The target is a HicB-like antitoxin of toxin-antitoxin system domain-containing protein.

Target sequence: MYIKFESYFDGNYWCARGIGVDIFTQGKSLDELMSNIQEAVELHYEDELERGESITILTLQEYEVRSHARAASC

Starting antibody Fv, with heavy (H:) and light (L:) chains each numbered sequentially: VH: QVQLVQSGAEVKKPGSSVKVSCKASGYSFTVSGISWVRQAPGQGLEWIGGIATRRDKTNYNAKFQGRVTITVDKSTTTAYMELSSLRSEDTAVYFCARRKFRGAGYVFDVWGQGTTVTVSS VL: DIQMTQSPSSLSASVGDRVTITCKASQSIFEALAWYQQKPGKAPKFLIYAADKLHSGVPDRFSGSGSGTDFTLTISSLQPEDFATYFCQQSFTTPYTFGQGTKLEIK

Predicted starting complex, target first:
Amino acid sequence: MYIKFESYFDGNYWCARGIGVDIFTQGKSLDELMSNIQEAVELHYEDELERGESITILTLQEYEVRSHARAASC
Amino acid sequence: QVQLVQSGAEVKKPGSSVKVSCKASGYSFTVSGISWVRQAPGQGLEWIGGIATRRDKTNYNAKFQGRVTITVDKSTTTAYMELSSLRSEDTAVYFCARRKFRGAGYVFDVWGQGTTVTVSS
Amino acid sequence: DIQMTQSPSSLSASVGDRVTITCKASQSIFEALAWYQQKPGKAPKFLIYAADKLHSGVPDRFSGSGSGTDFTLTISSLQPEDFATYFCQQSFTTPYTFGQGTKLEIK
């Protein structure tokens, strides 16, 4: 089964919220966030995993690439 | 039926150690984690630490780091908490609890009956 | 460490009253808040997760609300079995921490 998350940086934490599933978690780094997502999914879907179902986690991450423009020359 | 059954009450002298057991039944012990929480007489609840059983990863409250060891025996579905260098302020009821993730955080959805540890001279 | 401060520390009420207990976190914990009920000599009983969601089997007179730093537990019509001590608990970061408790007593 597919479990989808939208993830973003809120200024202090990398946050993840499930799309269509009631799961929210966070981390101080992207690596910590991915670890916490995995644990939350494992615990949330414990019964499904015990039945032999597999889970694929998809994450959508927003990442801003900032402009270097100071004053546009036209 | 999910149950956590703890070992019996202990009376200890200062400077000694105590090891409390927590026998789990009725769920997949290898997936859910176990945490330990204590309550001194007339006081609130204090998280000591826990173990993520599937990952064999422990996490301790820094207050107890160096004095506490949390282990599991998967063959007997039993968790253990050992607290060393006991002091009188360690007198408390010690609970084991199953750690689950629900919604936006970790919760303790099933608790053992508690183990009274008394530290006195 | 995140401090959880409950108000009031104790509260007297009558059967049928509506009561509200508050819990304040020293920093944002988003919605990573749970509520527990504890009777003397017993282990805590899990009531509410994610600030506002009832655990299975908890009567619907219990409700929770809040996010960030300010949270409430409300009992809409007190029953005799509701006289107990209530704790909030954050799980946003370790160490997990509990409020100091609110003792709800019969008036």

Every structure and binding outcome here comes from computation, not from experiment.

## Step 1: CDR-H1 and CDR-L3

What does H:Val31Ala/L:Phe92Asn do to the starting design? H:Val31 rests against target Glu46. L:Phe92 lies against target Tyr13 and Gln26, and its backbone hydrogen-bonds to Gln26.

Result: The pair is predicted to be very damaging, so the start remains the working design. The variant cannot be placed reliably on the target. Both mutations remove nonpolar surface, a plausible cause, but their effects cannot be separated.

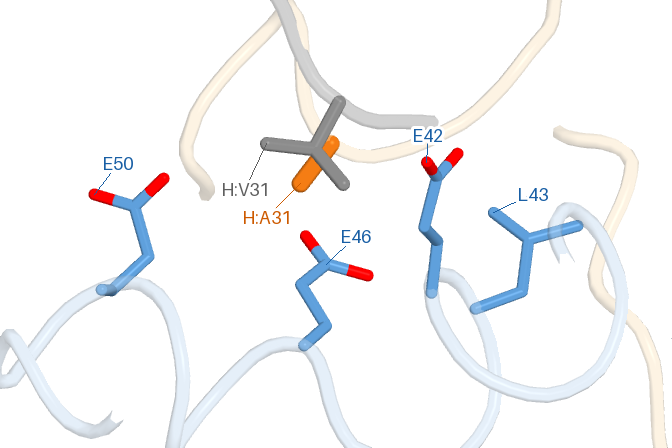
H:Val31Ala overlaid on the earlier pose near target Glu46 and Glu50, with the old side chain gray, the new one orange and target residues blue. Each close-up shows one of several predicted models, with close polar atoms joined by dashes; a bond that most other predictions lack is treated as absent in the text.

## Step 2: More polar rings

Can two phenylalanines take on polar groups, as in H:Phe101Tyr/L:Phe30His? H:Phe101, in CDR-H3, sits among target Ile23, Ala40 and Leu43. L:Phe30, in CDR-L1, covers target Cys15 and Phe24.

Result: The variant is predicted to bind worse and is set aside. Its pose is too uncertain to reveal new contacts. Both patches are largely nonpolar, so either may poorly repay the cost of stripping water from a hydroxyl or an imidazole.

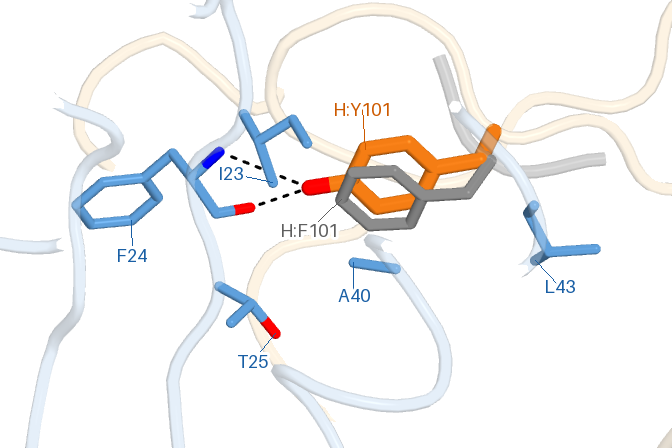
H:Phe101Tyr with target Ile23, Phe24, Ala40 and Leu43.

## Step 3: A side chain for glycine

Is there room for H:Gly103Ser? This CDR-H3 glycine makes a backbone-to-backbone hydrogen bond with Phe24, on a strand of the target.

Result: Serine is predicted to be advantageous and joins the working design. The backbone bond survives, and the serine adds a hydrogen bond to target Asp22. A hydroxyl is a good donor for a carboxylate, and this one is probably small enough to leave the backbone pairing undisturbed.

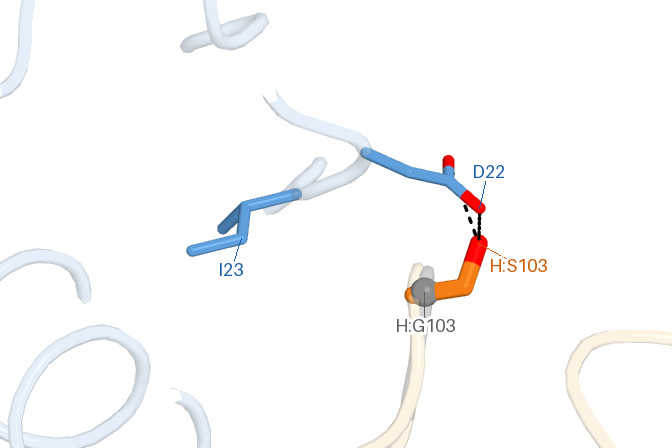
H:Gly103Ser beside target Asp22 and Ile23.

## Step 4: Arginines to leucines

How does an acidic surface respond to H:Arg54Leu/H:Arg99Leu? H:Arg54, in CDR-H2, only grazes target Glu42, while H:Arg99, in CDR-H3, forms a salt bridge with target Glu39.

Result: This variant is predicted to bind better, and both mutations carry forward. H:Leu54 settles against Glu42, while H:Leu99 gives up the salt bridge and just brushes target Leu43.

The neighbors adjust too. H:Arg98 gains a salt bridge to target Glu46, and the H:Phe101 backbone gains hydrogen bonds to target His44 and the Leu43 backbone. Hydrogen bonds from H:Ser32 to Glu46 and from H:Tyr106 to Glu39 disappear. A closer overall fit may outweigh these losses, though neither leucine can take the credit alone.

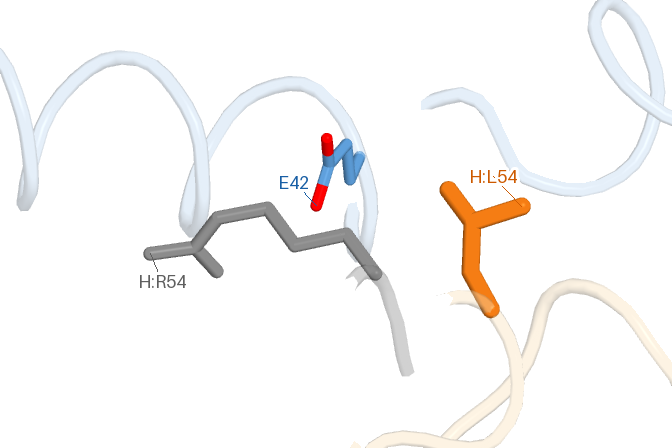
H:Arg54Leu next to target Glu42, with the earlier binder overlaid on the new pose.

## Step 5: A charge and a larger ring

What happens with H:Phe101Asp/L:Phe30Trp? H:Phe101 contacts target Ile23, Ala40 and Leu43, with backbone hydrogen bonds to Leu43 and His44. L:Phe30 now touches target Tyr13 as well as Cys15 and Phe24.

Result: The variant is predicted to bind far worse and is dropped. No dependable pose emerges. A carboxylate in a nonpolar site surrounded by acidic residues is a likely problem, but the bulk of tryptophan could also contribute.

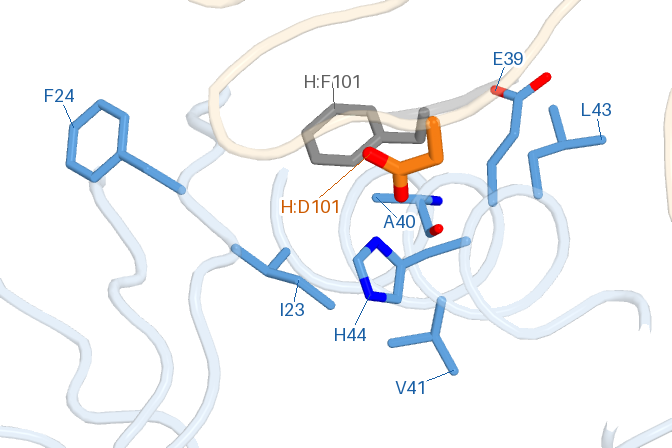
H:Phe101Asp overlaid on the earlier pose among target Ile23, Ala40, Leu43 and His44.

## Step 6: Lysine to tryptophan

Can an aromatic ring stand in for a charge through H:Lys100Trp? The lysine, in CDR-H3, forms a salt bridge with Glu46 on a target helix.

Result: This single mutation is predicted to be very damaging, and the lysine stays. The model offers no trustworthy placement for the variant. Tryptophan cannot form the salt bridge, and it may also be too wide for the space a flexible lysine occupies.

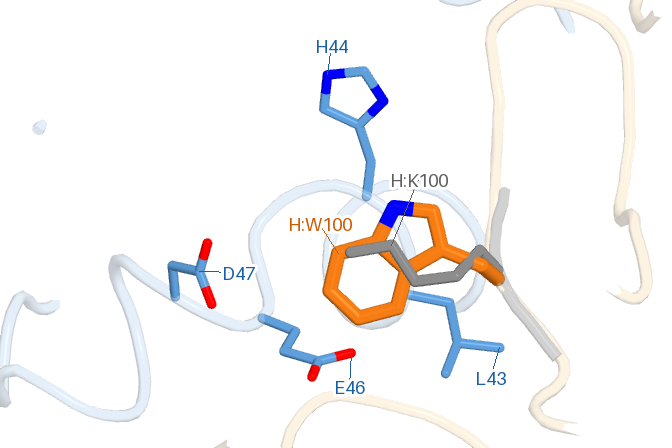
H:Lys100Trp overlaid on the earlier pose near target Leu43, His44, Glu46 and Asp47.

## Step 7: A smaller hydrophobe

Does size matter in L:Phe30Val? The phenylalanine spans target Tyr13, Cys15 and Phe24, and valine is likewise nonpolar but much shorter.

Result: With valine, the design is predicted to bind worse, so phenylalanine is retained. L:Val30 makes only glancing contact with Phe24, and a backbone hydrogen bond gained from L:Phe92 to target Gln26 does not make up the difference. The patch seems to need the reach and broad face of a ring.

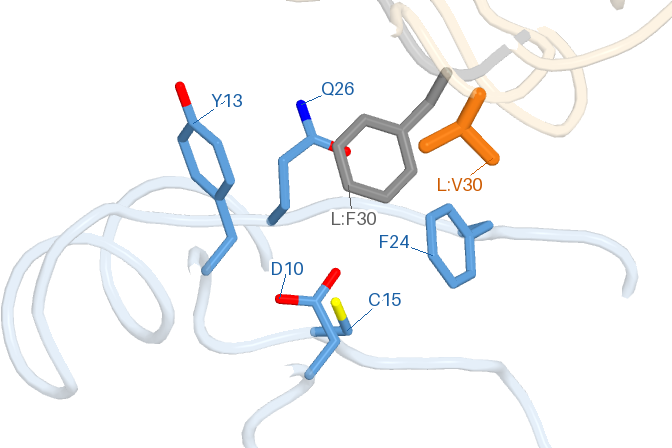
L:Phe30Val facing target Tyr13, Cys15, Phe24 and Gln26.

## Step 8: Two positions in CDR-H2

What comes of H:Ala52Asn/H:Thr58Ile? Neither original residue makes consistent contact with the target.

Result: Together they are predicted to be advantageous, and both enter the working design. H:Asn52 hydrogen-bonds to target Glu42, while H:Ile58 has no lasting contact. H:Phe101 gains packing against target His44, as does L:Phe30 against target Gln26, but the H:Arg98 salt bridge to target Glu46 is lost. The amide's bond to a carboxylate is an appealing explanation, although an indirect effect of isoleucine on the loop remains possible.

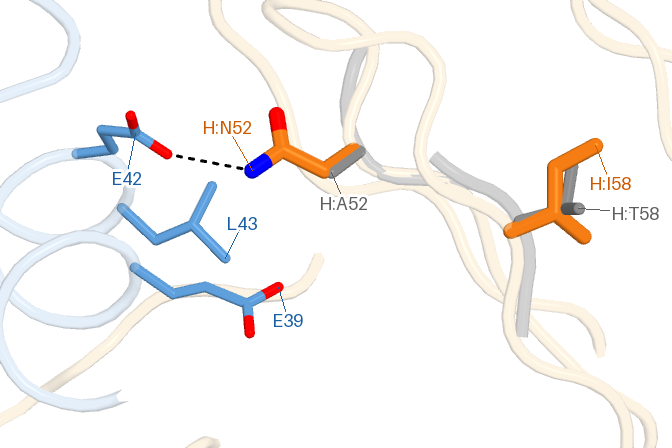
H:Ala52Asn/H:Thr58Ile with target Glu39, Glu42 and Leu43.

## Step 9: Tyrosine to arginine

Does a positive charge from H:Tyr106Arg suit the target's acidic helix? This CDR-H3 tyrosine leans on target Leu43 and hydrogen-bonds to the backbone of target Ala40.

Result: Arginine is predicted to be very damaging and is not kept. It forms a salt bridge with target Glu39, but H:Lys57 loses its own bridge to that residue. H:Phe101 also loses its packing against target His44, while H:Ala104 gains some against target Phe24. The likely cost is giving up the tyrosine's contacts merely to exchange one partner of Glu39 for another.

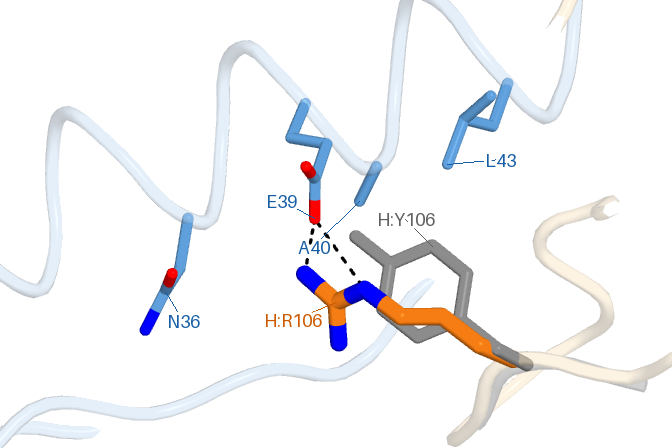
H:Tyr106Arg alongside target Asn36, Glu39, Ala40 and Leu43.

## Step 10: A ring in CDR-L1

What does L:Gln27Tyr change? The glutamine only just reaches Tyr13, in a loop of the target.

Result: The mutation is predicted to be tolerated, with little change either way, and the working design keeps glutamine. L:Tyr27 does hydrogen-bond to Tyr13. At the rim of an interface, such a bond may be worth about as much as the bonds to water it replaces.

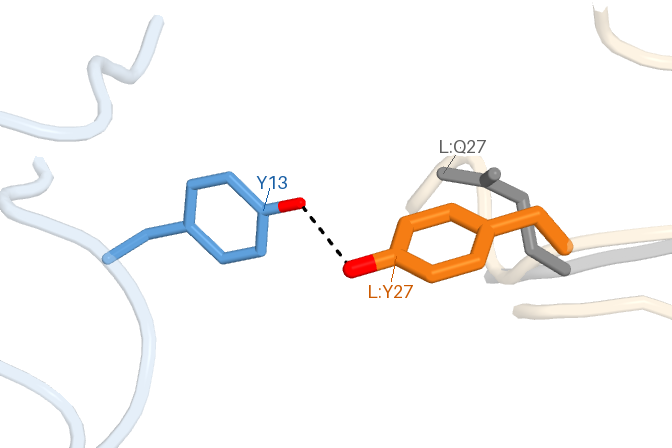
L:Gln27Tyr beside target Tyr13.

## Step 11: Two hydroxyls

How does the interface handle H:Ala104Ser/L:Phe30Tyr, which adds a hydroxyl at each site? H:Ala104, in CDR-H3, lightly touches target Phe24. L:Phe30 lies across target Tyr13, Cys15, Phe24 and Gln26.

Result: The variant is predicted to bind worse, and neither mutation is adopted. H:Ser104 makes fuller contact with Phe24. L:Tyr30 touches and hydrogen-bonds to target Asp10 and keeps Tyr13 and Phe24, but loses Cys15 and Gln26. The ring may shift off its patch to satisfy the hydroxyl, though the serine could share the blame.

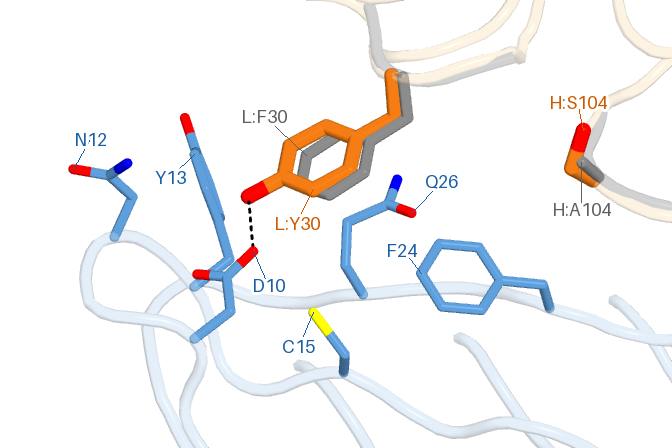
H:Ala104Ser/L:Phe30Tyr with target Asp10, Tyr13, Cys15, Phe24 and Gln26.

## Step 12: Small additions in two loops

What if that serine has a different partner, in H:Gly33Ala/H:Ala104Ser? H:Gly33, in CDR-H1, skims target Leu43 and Glu46, much as H:Ala104 skims target Phe24.

Result: This pair is predicted to bind about as well as the working design, which stays unchanged. H:Ala33 now rests on Leu43 and H:Ser104 on Phe24, and H:Arg98 regains its bridge to Glu46. However, H:Val31 loses contact with target Leu49, and L:Phe30 with target Gln26, so gains and losses may cancel. The outcome also points toward the tyrosine as the trouble in step 11, though the serine is never tested alone.

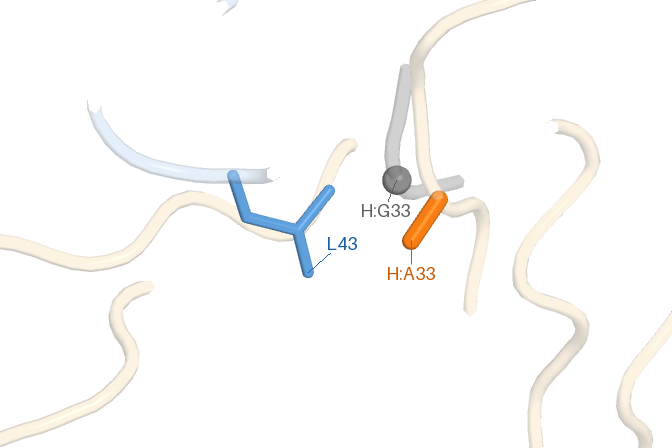
H:Gly33Ala next to target Leu43.

## Step 13: Larger side chains by the helix

Can the heavy chain accommodate H:Ser32Ile/H:Asn52Arg? H:Ser32, in CDR-H1, has only faint contact with target Leu43 and Glu46, while H:Asn52 hydrogen-bonds to target Glu42.

Result: The combination is predicted to be very damaging and is discarded. H:Ile32 finds no stable contact, and H:Arg52 trades the Glu42 bond for a salt bridge with target Glu39. H:Leu99 gains packing against Leu43. The lost hydrogen bond or crowding within the loops may matter, but the contacts do not explain so large a drop.

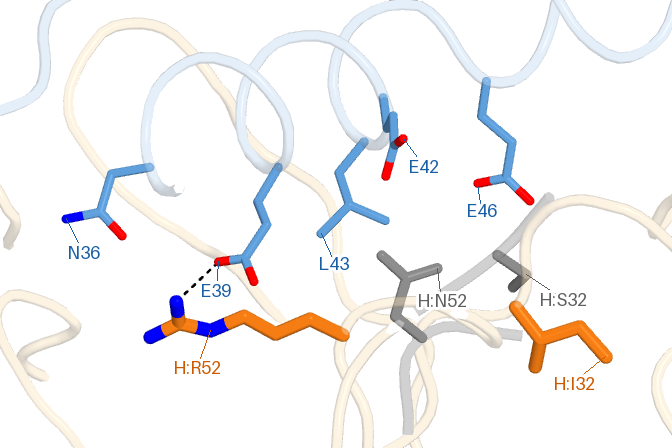
H:Ser32Ile/H:Asn52Arg with target Glu39, Glu42, Leu43 and Glu46.

## Step 14: Moving bulk within CDR-H3

What follows when H:Phe101Met/H:Ser103Tyr removes one ring and adds another? H:Phe101 nestles among target Ile23, Ala40, Leu43 and His44. H:Ser103 hydrogen-bonds to target Asp22 and pairs with the backbone of target Phe24.

Result: This design is predicted to bind far worse, so both existing residues stay. The backbone hydrogen bonds persist at both positions, but H:Met101 misses Ile23, and H:Tyr103 lies against Asp22 without hydrogen-bonding to it. L:Phe30 also loses target Cys15. Side-chain fit appears to matter even with the backbone bonds intact, though either mutation could dominate.

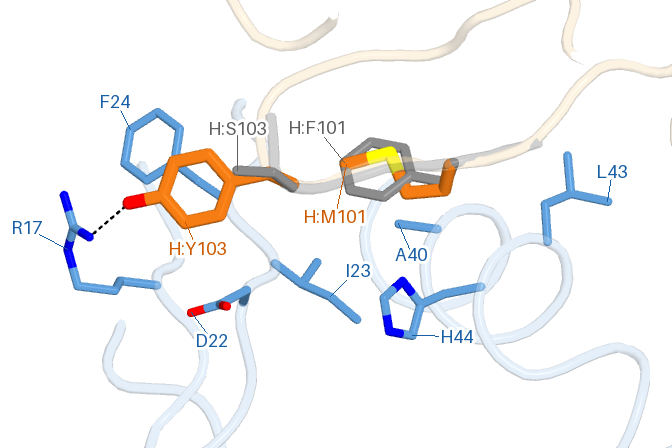
H:Phe101Met/H:Ser103Tyr among target Asp22, Ile23, Phe24, Ala40, Leu43 and His44.

## Step 15: Serines in CDR-H1

What is the effect of H:Ser28Asn/H:Ser32Ala? H:Ser28 touches and hydrogen-bonds to target Glu50, while H:Ser32 scarcely meets target Leu43 and Glu46.

Result: These mutations are predicted to be very damaging and are left out. H:Asn28 still touches Glu50 but lacks the hydrogen bond, H:Ala32 keeps the same marginal contacts, and H:Arg55 gains a hydrogen bond to target Gln38. Losing the Glu50 bond may contribute. H:Ser32 could also have a role that its contacts do not show, since both variants that replace it fare poorly, but neither isolates it.

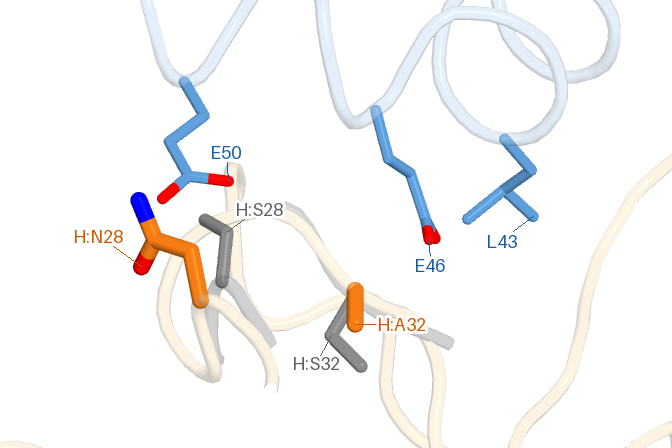
H:Ser28Asn/H:Ser32Ala near target Leu43, Glu46 and Glu50.

## What this target wants

The best design is the one from step 8, which carries H:Ala52Asn/H:Arg54Leu/H:Thr58Ile/H:Arg99Leu/H:Gly103Ser. It is predicted to bind far better than the start, and its interface is modelled with confidence.

Final sequence: VH: QVQLVQSGAEVKKPGSSVKVSCKASGYSFTVSGISWVRQAPGQGLEWIGGINTLRDKINYNAKFQGRVTITVDKSTTTAYMELSSLRSEDTAVYFCARLKFRSAGYVFDVWGQGTTVTVSS VL: DIQMTQSPSSLSASVGDRVTITCKASQSIFEALAWYQQKPGKAPKFLIYAADKLHSGVPDRFSGSGSGTDFTLTISSLQPEDFATYFCQQSFTTPYTFGQGTKLEIK

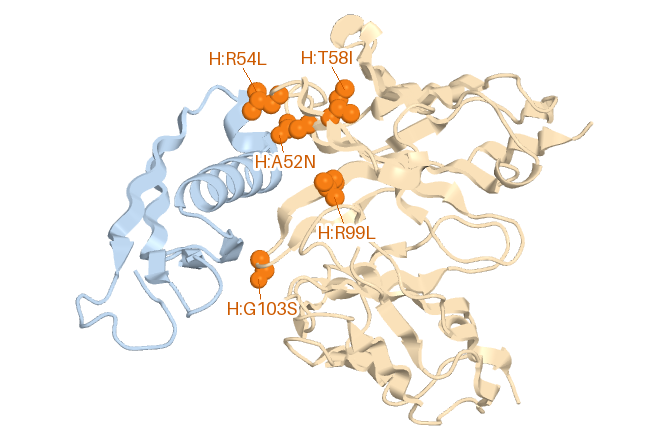
The whole final complex, with the target pale blue, the binder pale orange and side chains that differ from the start as orange spheres.

The predictions favor aromatic rings over the target's nonpolar patches. H:Phe101 fills the site formed by target Ile23, Ala40, Leu43 and His44, with H:Tyr106 beside it on Leu43 and the Ala40 backbone. L:Phe30 covers target Tyr13, Cys15, Phe24 and Gln26, supported by L:Phe92. Single mutations back the choice of H:Tyr106 and L:Phe30, while the case for the other two rests on paired changes.

Along the acidic helix, they favor well-placed charges and hydrogen-bond donors. H:Lys100 pairs with target Glu46, H:Lys57 with Glu39, H:Arg55 and H:Asn52 with Glu42, and H:Ser28 with Glu50. H:Leu54 and H:Val31 add nonpolar contact. By the target's strand, a small serine at H:103 reaches Asp22 while keeping the backbone bond to Phe24.

The predictions argue against shrinking the phenylalanines or making them more polar, and against replacing H:Lys100 with a bulky ring. They also discourage adding arginine simply because the target is acidic. Both variants that bring a new arginine to Glu39 are predicted to bind far worse, while the one that replaces two arginines with leucines is predicted to bind better.